Fitting a helical minibinder to a bacterial cyclic nucleotide-binding domain

The site on this bacterial cyclic nucleotide-binding domain-containing protein poses a mixed chemical problem. Its strands and loops place hydrophobic side chains among charged groups and exposed backbone, so a binder must cover the greasy parts without leaving polar atoms unpartnered. All structures and binding outcomes here are computed predictions, and none comes from an experiment.

Target sequence: MRYLSHAVLHAGQVYRQSLVAIVDGKVEVSRFDREEHSTVFVSGLVAVVADNRVTNVNIGQLDRIVKTAPLVETAILRAMRYMKGRSLFVNAGDVPRLIVLQR

Starting binder: SEVERLEREVRRYLYRLFMLSFKAADSKDKAALRLAQKAMDKYVGEEGRKVGSMSEEELRRFIEHLKKLEEALKKLVAGDVEGAKRLFRELLRA

This is the structural model for those sequences.
Amino acid sequence: MRYLSHAVLHAGQVYRQSLVAIVDGKVEVSRFDREEHSTVFVSGLVAVVADNRVTNVNIGQLDRIVKTAPLVETAILRAMRYMKGRSLFVNAGDVPRLIVLQR
Amino acid sequence: SEVERLEREVRRYLYRLFMLSFKAADSKDKAALRLAQKAMDKYVGEEGRKVGSMSEEELRRFIEHLKKLEEALKKLVAGDVEGAKRLFRELLRA
């Protein structure tokens, strides 16, 4: 299953115009090209987080950031700052998890 | 079926709307960007999540809204900021 969103937040980077999926346990980020059959549209962001650091508090705060920012670019900046401050990005050896953040 | 055909047409609009939104993000008019974001939130977000439960009639009306949203984003990309704002406001009232 592939997600198309306003941005993908992965490994400390912002990927715009991008699709994201987990394939064989690995994060695949690719440029938006054309419709593919399994694409899920996200009016918001997709954050790639280390699975063992996902908590209800972290998800709740990311959700609030995305829903309350007036522009998606503001949501991106705030979400990136939050993820960096809480060490949520995937590192080597981490199991990745996709967090869908709807606006 | 006709419902399946209309759902595929909606998906084609959603792809184009995302492509246009990426281009429109370069606009320097913050008010227009806020209106565009609200319209995207309403139609691509809230309404778009309901597509699987829409009747044929609802899908046809939804496509008409998506056409207008596409027109508004095209105007914003082309620099017709006031034309875009007018269309976004119409979409937000509907």

Each mutant is compared with the template, the best design so far, which is initially the starting binder. Target residues are marked as such, and all others belong to the binder.

1. Problem: Would F18M and F22H change predicted binding to the target? Solution: Yes, they strengthen it. In helix 1, M18 keeps the phenylalanine's contacts with target S5, H6 and F41, and trades target L4 for Q17. H22 leaves target L4 and H6 to lie against target R16 and Q17. Elsewhere, Q37 gains a hydrogen bond to the target V72 backbone and V44 reaches target F41, while R11 loses its contacts. Flexible methionine may fit this uneven surface better, though neither substitution is tested alone. Both enter the template.

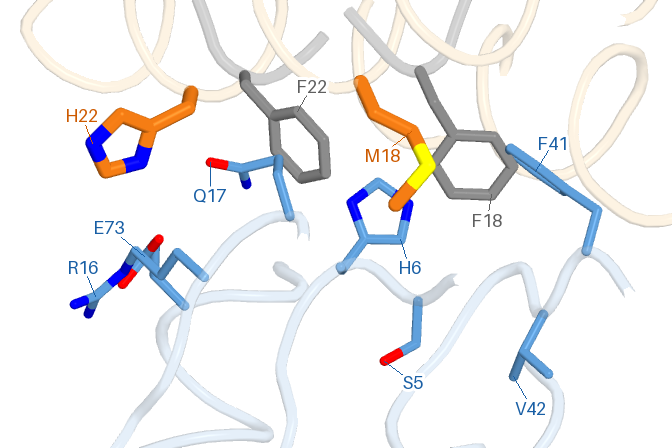
F18M and F22H near target S5, H6, R16, Q17 and F41, with old side chains gray, new ones orange and target residues blue. Each close-up shows one of several predicted models, with close polar atoms joined by dashes; the text follows the consensus of the predictions, so the two can differ.

2. Problem: Could R49L boost affinity for the target? Solution: No, predicted binding falls sharply. In helix 2, R49 hydrogen-bonds to target Q102, which a leucine side chain cannot do. The mutant has no reliable pose, suggesting that this position needs a polar partner for the target.

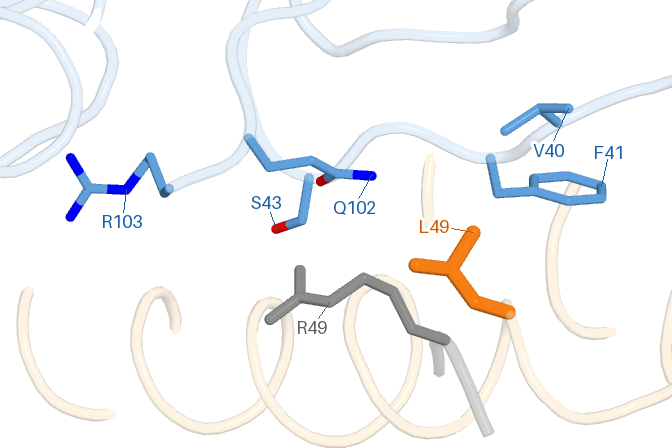
R49L near target F41, S43, Q102 and R103.

3. Problem: Is predicted binding diminished by A25Y, M40S and R49Q? Solution: Yes, it is diminished. A25 only grazes target E73, whereas Y25 rests on target V72. Position 40 swaps a faint contact with target H6 for one with target S43. Q49 brushes target Q102 without arginine's hydrogen bond, a loss that may outweigh the added packing.

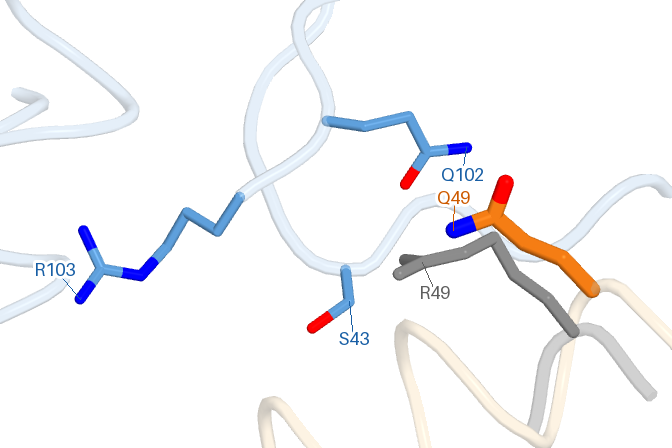
R49Q near target S43, Q102 and R103.

4. Problem: Would R8Q, A25R and D41E alter modelled binding? Solution: Yes, it becomes much weaker, and no dependable pose emerges. In the template, R8 has no stable contact, A25 is marginal, and D41 forms a salt bridge with target R103. Glutamate keeps that charge but may place it badly, although the other substitutions could also be responsible.

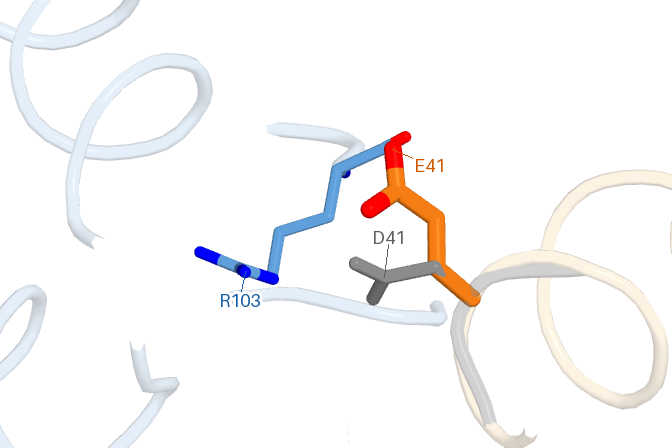
D41E beside target R103, with the mutant laid onto the template's pose.

5. Problem: Could R11E raise predicted affinity? Solution: No, it lowers it greatly. R11, in helix 1, has no persistent contact in this template. E11 touches target F41 and D41 gains a hydrogen bond to target S43, but M18 and V44 both lose target F41. Placing a negative charge near the acidic target E36 may disturb the packing.

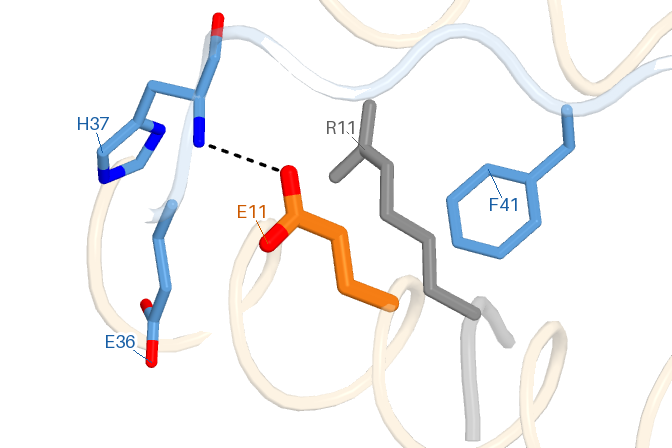
R11E near target E36, H37 and F41.

6. Problem: Is binding predicted to diminish with M40L and R49K? Solution: Yes, greatly. Position 40 stays peripheral, grazing target S43 instead of H6. K49 loses the hydrogen bond to target Q102 and finds no lasting replacement, although H22 gains one to target R16. Positive charge alone appears insufficient at 49, with the caveat that position 40 also changes.

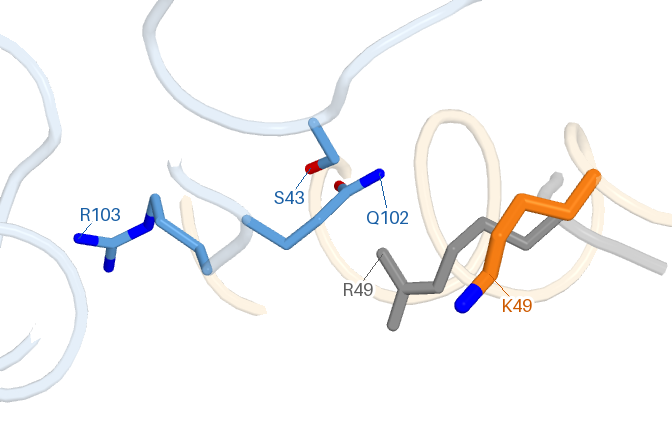
R49K near target S43, Q102 and R103.

7. Problem: Would M19F, H22F and Q37D make a difference to computed binding? Solution: Yes, they weaken it severely. The binder shifts, and F19 loses methionine's contact with target Q17. F22 covers target S5, H6 and Q17 but leaves target R16. In helix 2, D37 keeps the hydrogen bond to the target V72 backbone, yet loses glutamine's packing against target L71 and R103. Aspartate may be too short to do both jobs.

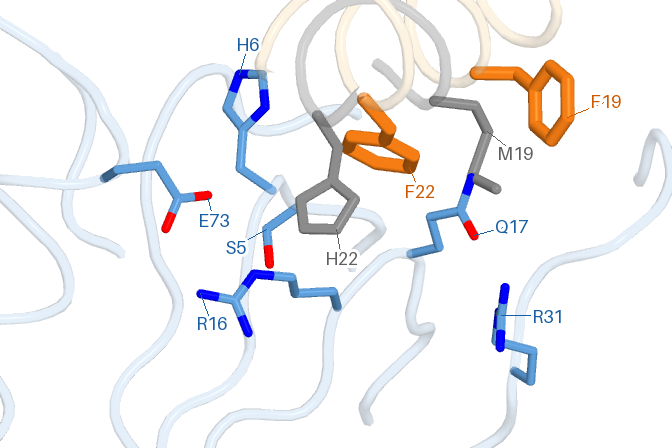
H22F and M19F near target S5, H6, R16 and Q17.

8. Problem: Could S21A, A25P and Q37E improve binding? Solution: No, the model predicts a steep drop and cannot place the binder with confidence. In the template, S21 and A25 only skim target H6 and E73, respectively, while Q37 engages target L71, V72 and R103. Proline lacks the backbone NH that a helix uses, so distortion of helix 1 is plausible. The result says little about E37 itself.

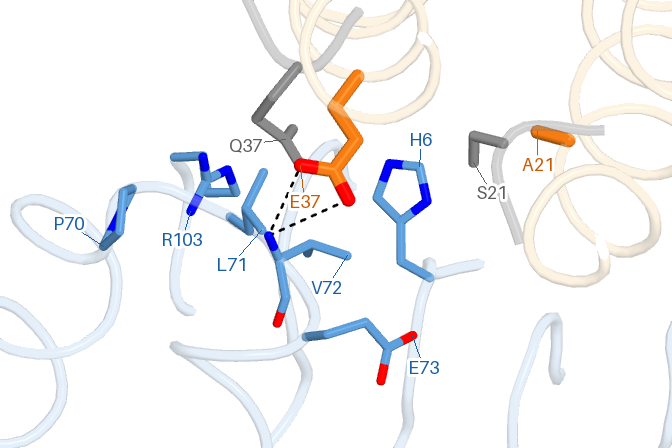
Q37E and S21A near target H6, L71, V72 and R103.

9. Problem: Does H22F alone diminish expected binding? Solution: Yes, by a wide margin. F22 gives up target R16 and spreads across target L4, S5, H6 and Q17, and the pose moves. Y15, M18 and M19 gain hydrophobic contacts, but M18 loses target H6, M19 loses target Q17, and Q37 loses target R103. In this template, the ring's local fit may come at the expense of helix 2.

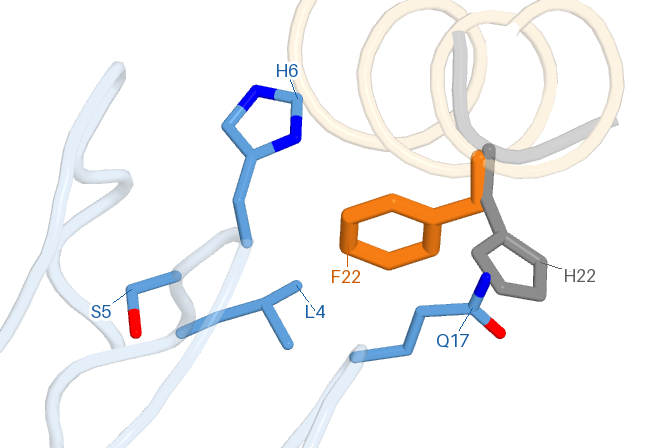
H22F near target L4, S5, H6 and Q17, with the old binder laid onto the new pose.

10. Problem: Would Q37F affect predicted binding? Solution: Yes, it makes it far weaker, leaving no credible pose. Q37 both lies against target L71 and R103 and hydrogen-bonds to the target V72 backbone. A bulky ring without a polar tip probably cannot serve this partly polar spot.

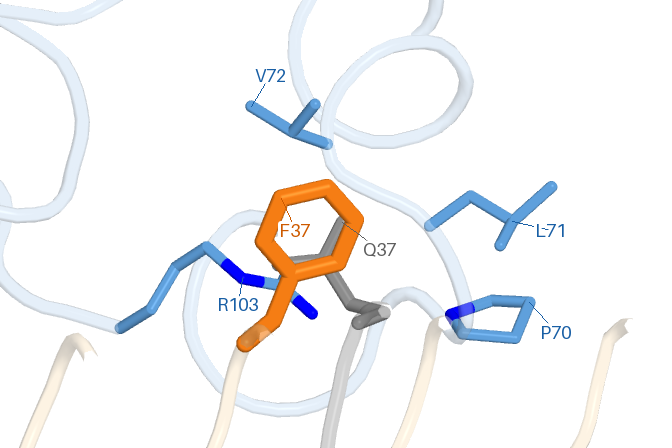
Q37F near target P70, L71, V72 and R103.

11. Problem: Could H22F, Q37E and R49Q together boost affinity? Solution: Yes, they are predicted to boost it. In a shifted pose, F22 covers target L4, S5, H6 and Q17, and its backbone hydrogen-bonds to target Q17. E37 keeps the target L71 contact and V72 backbone bond while forming a salt bridge with target R103. Q49 trades its hydrogen bond to target Q102 for one to the target F41 backbone, and R11 regains the target T39 backbone.

Each substitution has already appeared in a poorer mutant, so context matters. The salt bridge may secure helix 2 in the pose that F22 favors, but credit belongs to the combination. All three enter the template.

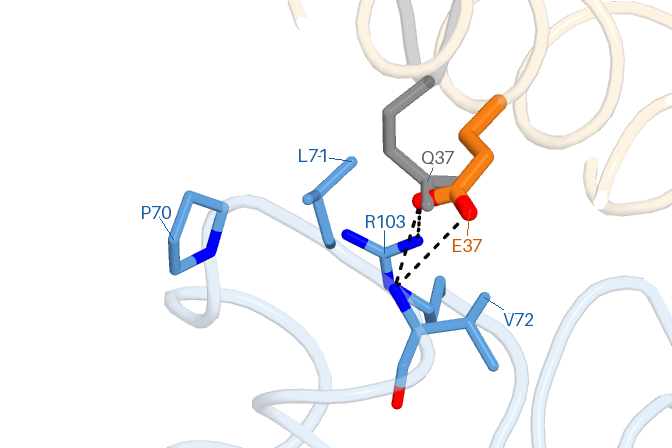
Q37E near target P70, L71, V72 and R103.

12. Problem: Is modelled binding diminished by E37D and Q49A? Solution: Yes, drastically, and the pose becomes uncertain. Aspartate shortens the side chain that reaches target L71, V72 and R103, while alanine removes the amide that bonds to the target F41 backbone. Either loss could loosen helix 2.

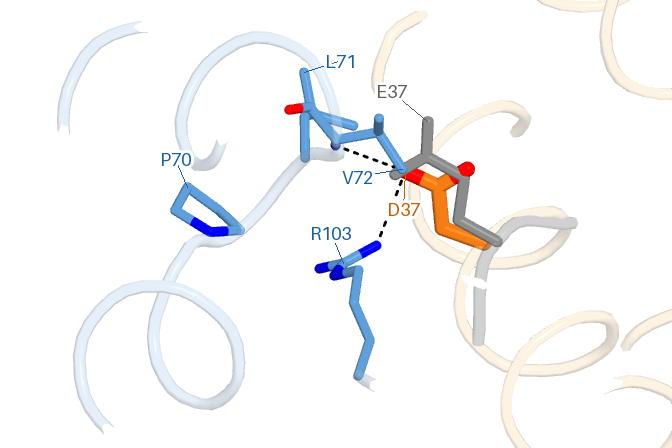
E37D near target P70, L71, V72 and R103.

13. Problem: Would L76F change how the binder is predicted to bind? Solution: Yes, it binds more strongly in the model. Position 76, in helix 3, makes no sustained target contact with either side chain, though K30 now touches target L71. The contacts do not really explain the gain, which may arise from packing within the binder. L76F joins the template.

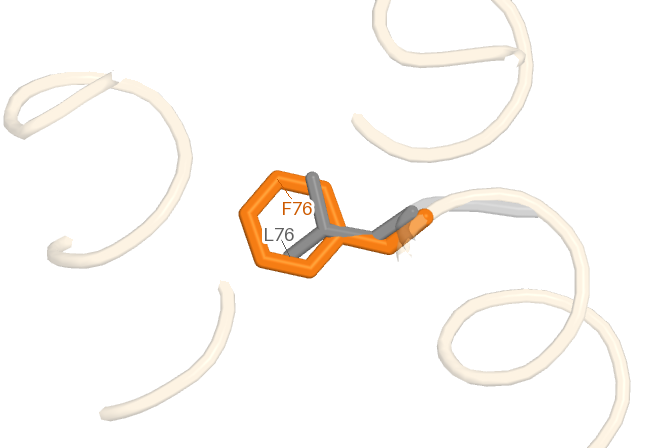
L76F, with no target residue close enough to be drawn.

14. Problem: Could F22T, E37W and G45Q increase affinity? Solution: No, expected binding drops steeply, with no trustworthy pose. Threonine removes the ring covering target L4, S5, H6 and Q17, and tryptophan removes the charge paired with target R103. Glutamine adds bulk where G45 sits close to target S43 and Q102. Any of these could contribute.

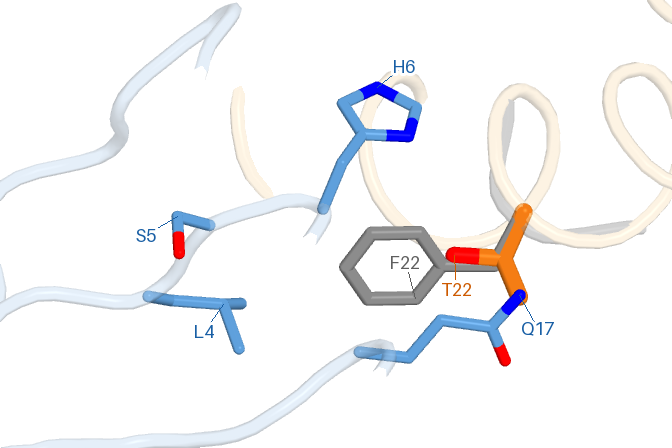
F22T near target L4, S5, H6 and Q17, with the mutant laid onto the template's pose.

15. Problem: Is predicted binding diminished in the E37S mutant? Solution: Yes, greatly. S37 hydrogen-bonds to target R103 but loses the salt bridge and the contacts with target L71 and V72. The backbone bonds from F22 to target Q17 and from D41 to target S43 also vanish. Polarity alone seems inadequate without glutamate's reach and charge.

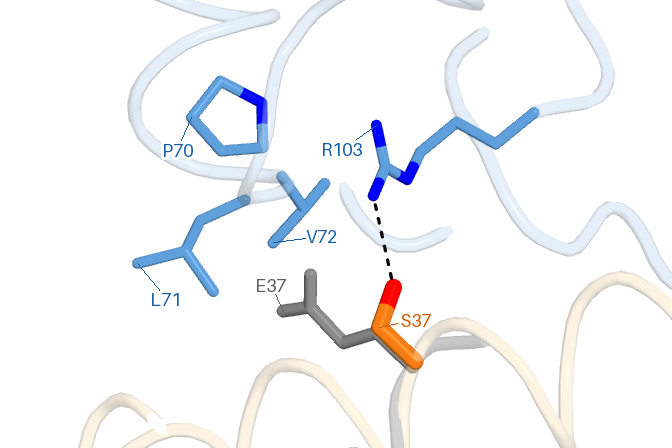
E37S near target P70, L71, V72 and R103.

16. Problem: Would F22Y, L33T and G45N alter computed binding? Solution: Yes, it becomes far weaker. Y22 adds hydrogen bonds to the target backbone at L4, S5 and V42, and N45 bonds to the target F41 backbone, but the binder shifts. T33 loses leucine's contact with target L71, R11 loses its bonds to the target E36 and T39 backbone, and L14 leaves target F41. K30 also approaches the like-charged target R103. The new hydrogen bonds apparently cannot repay these costs.

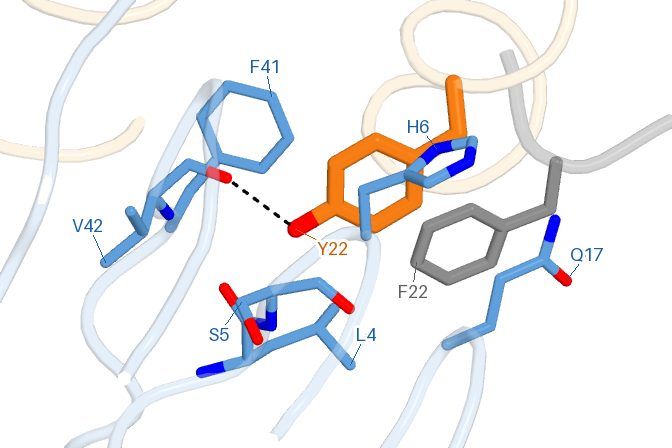
F22Y near target L4, S5, H6, Q17, F41 and V42.

The best design overall is mutant 13, which has a confidently modelled interface and is predicted to bind far better than the start. It carries F18M, Q37E, R49Q and L76F, with position 22 back to phenylalanine.

Final binder: SEVERLEREVRRYLYRLMMLSFKAADSKDKAALRLAEKAMDKYVGEEGQKVGSMSEEELRRFIEHLKKLEEALKKFVAGDVEGAKRLFRELLRA

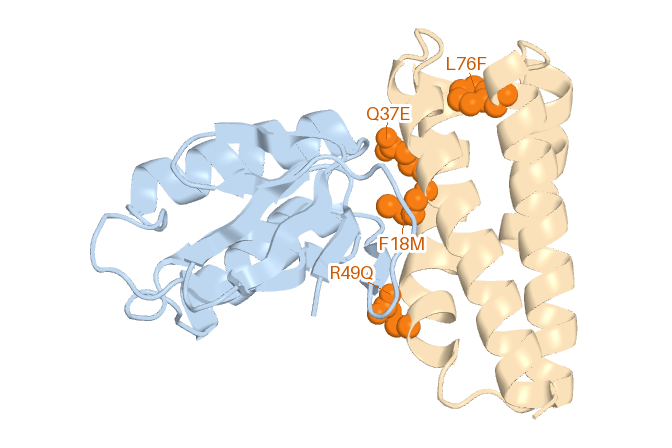
The final complex, with the target pale blue, the binder pale orange and side chains that differ from the start as orange spheres.

The predictions favor a largely hydrophobic helix 1. L14, Y15, M18 and M19 cover the patch formed by target F41 and F32, while F22 lies over target L4, S5, H6 and Q17, provided helix 2 carries suitable partners. R11 bonds to the target backbone at E36 and T39.

On helix 2, they favor glutamate at 37 and aspartate at 41 to pair with target R103, leucine at 33 against target L71, and a side chain at 49 that reaches a hydrogen-bond partner, finally glutamine. Phenylalanine at 76 appears to help indirectly.

They disfavor glutamate at 11, short or aromatic side chains at 37, and leucine at 49. Proline at 25 and larger residues at 45 are also suspect, though tested only in combinations. Extra contacts seem worthwhile only when both helices stay well seated.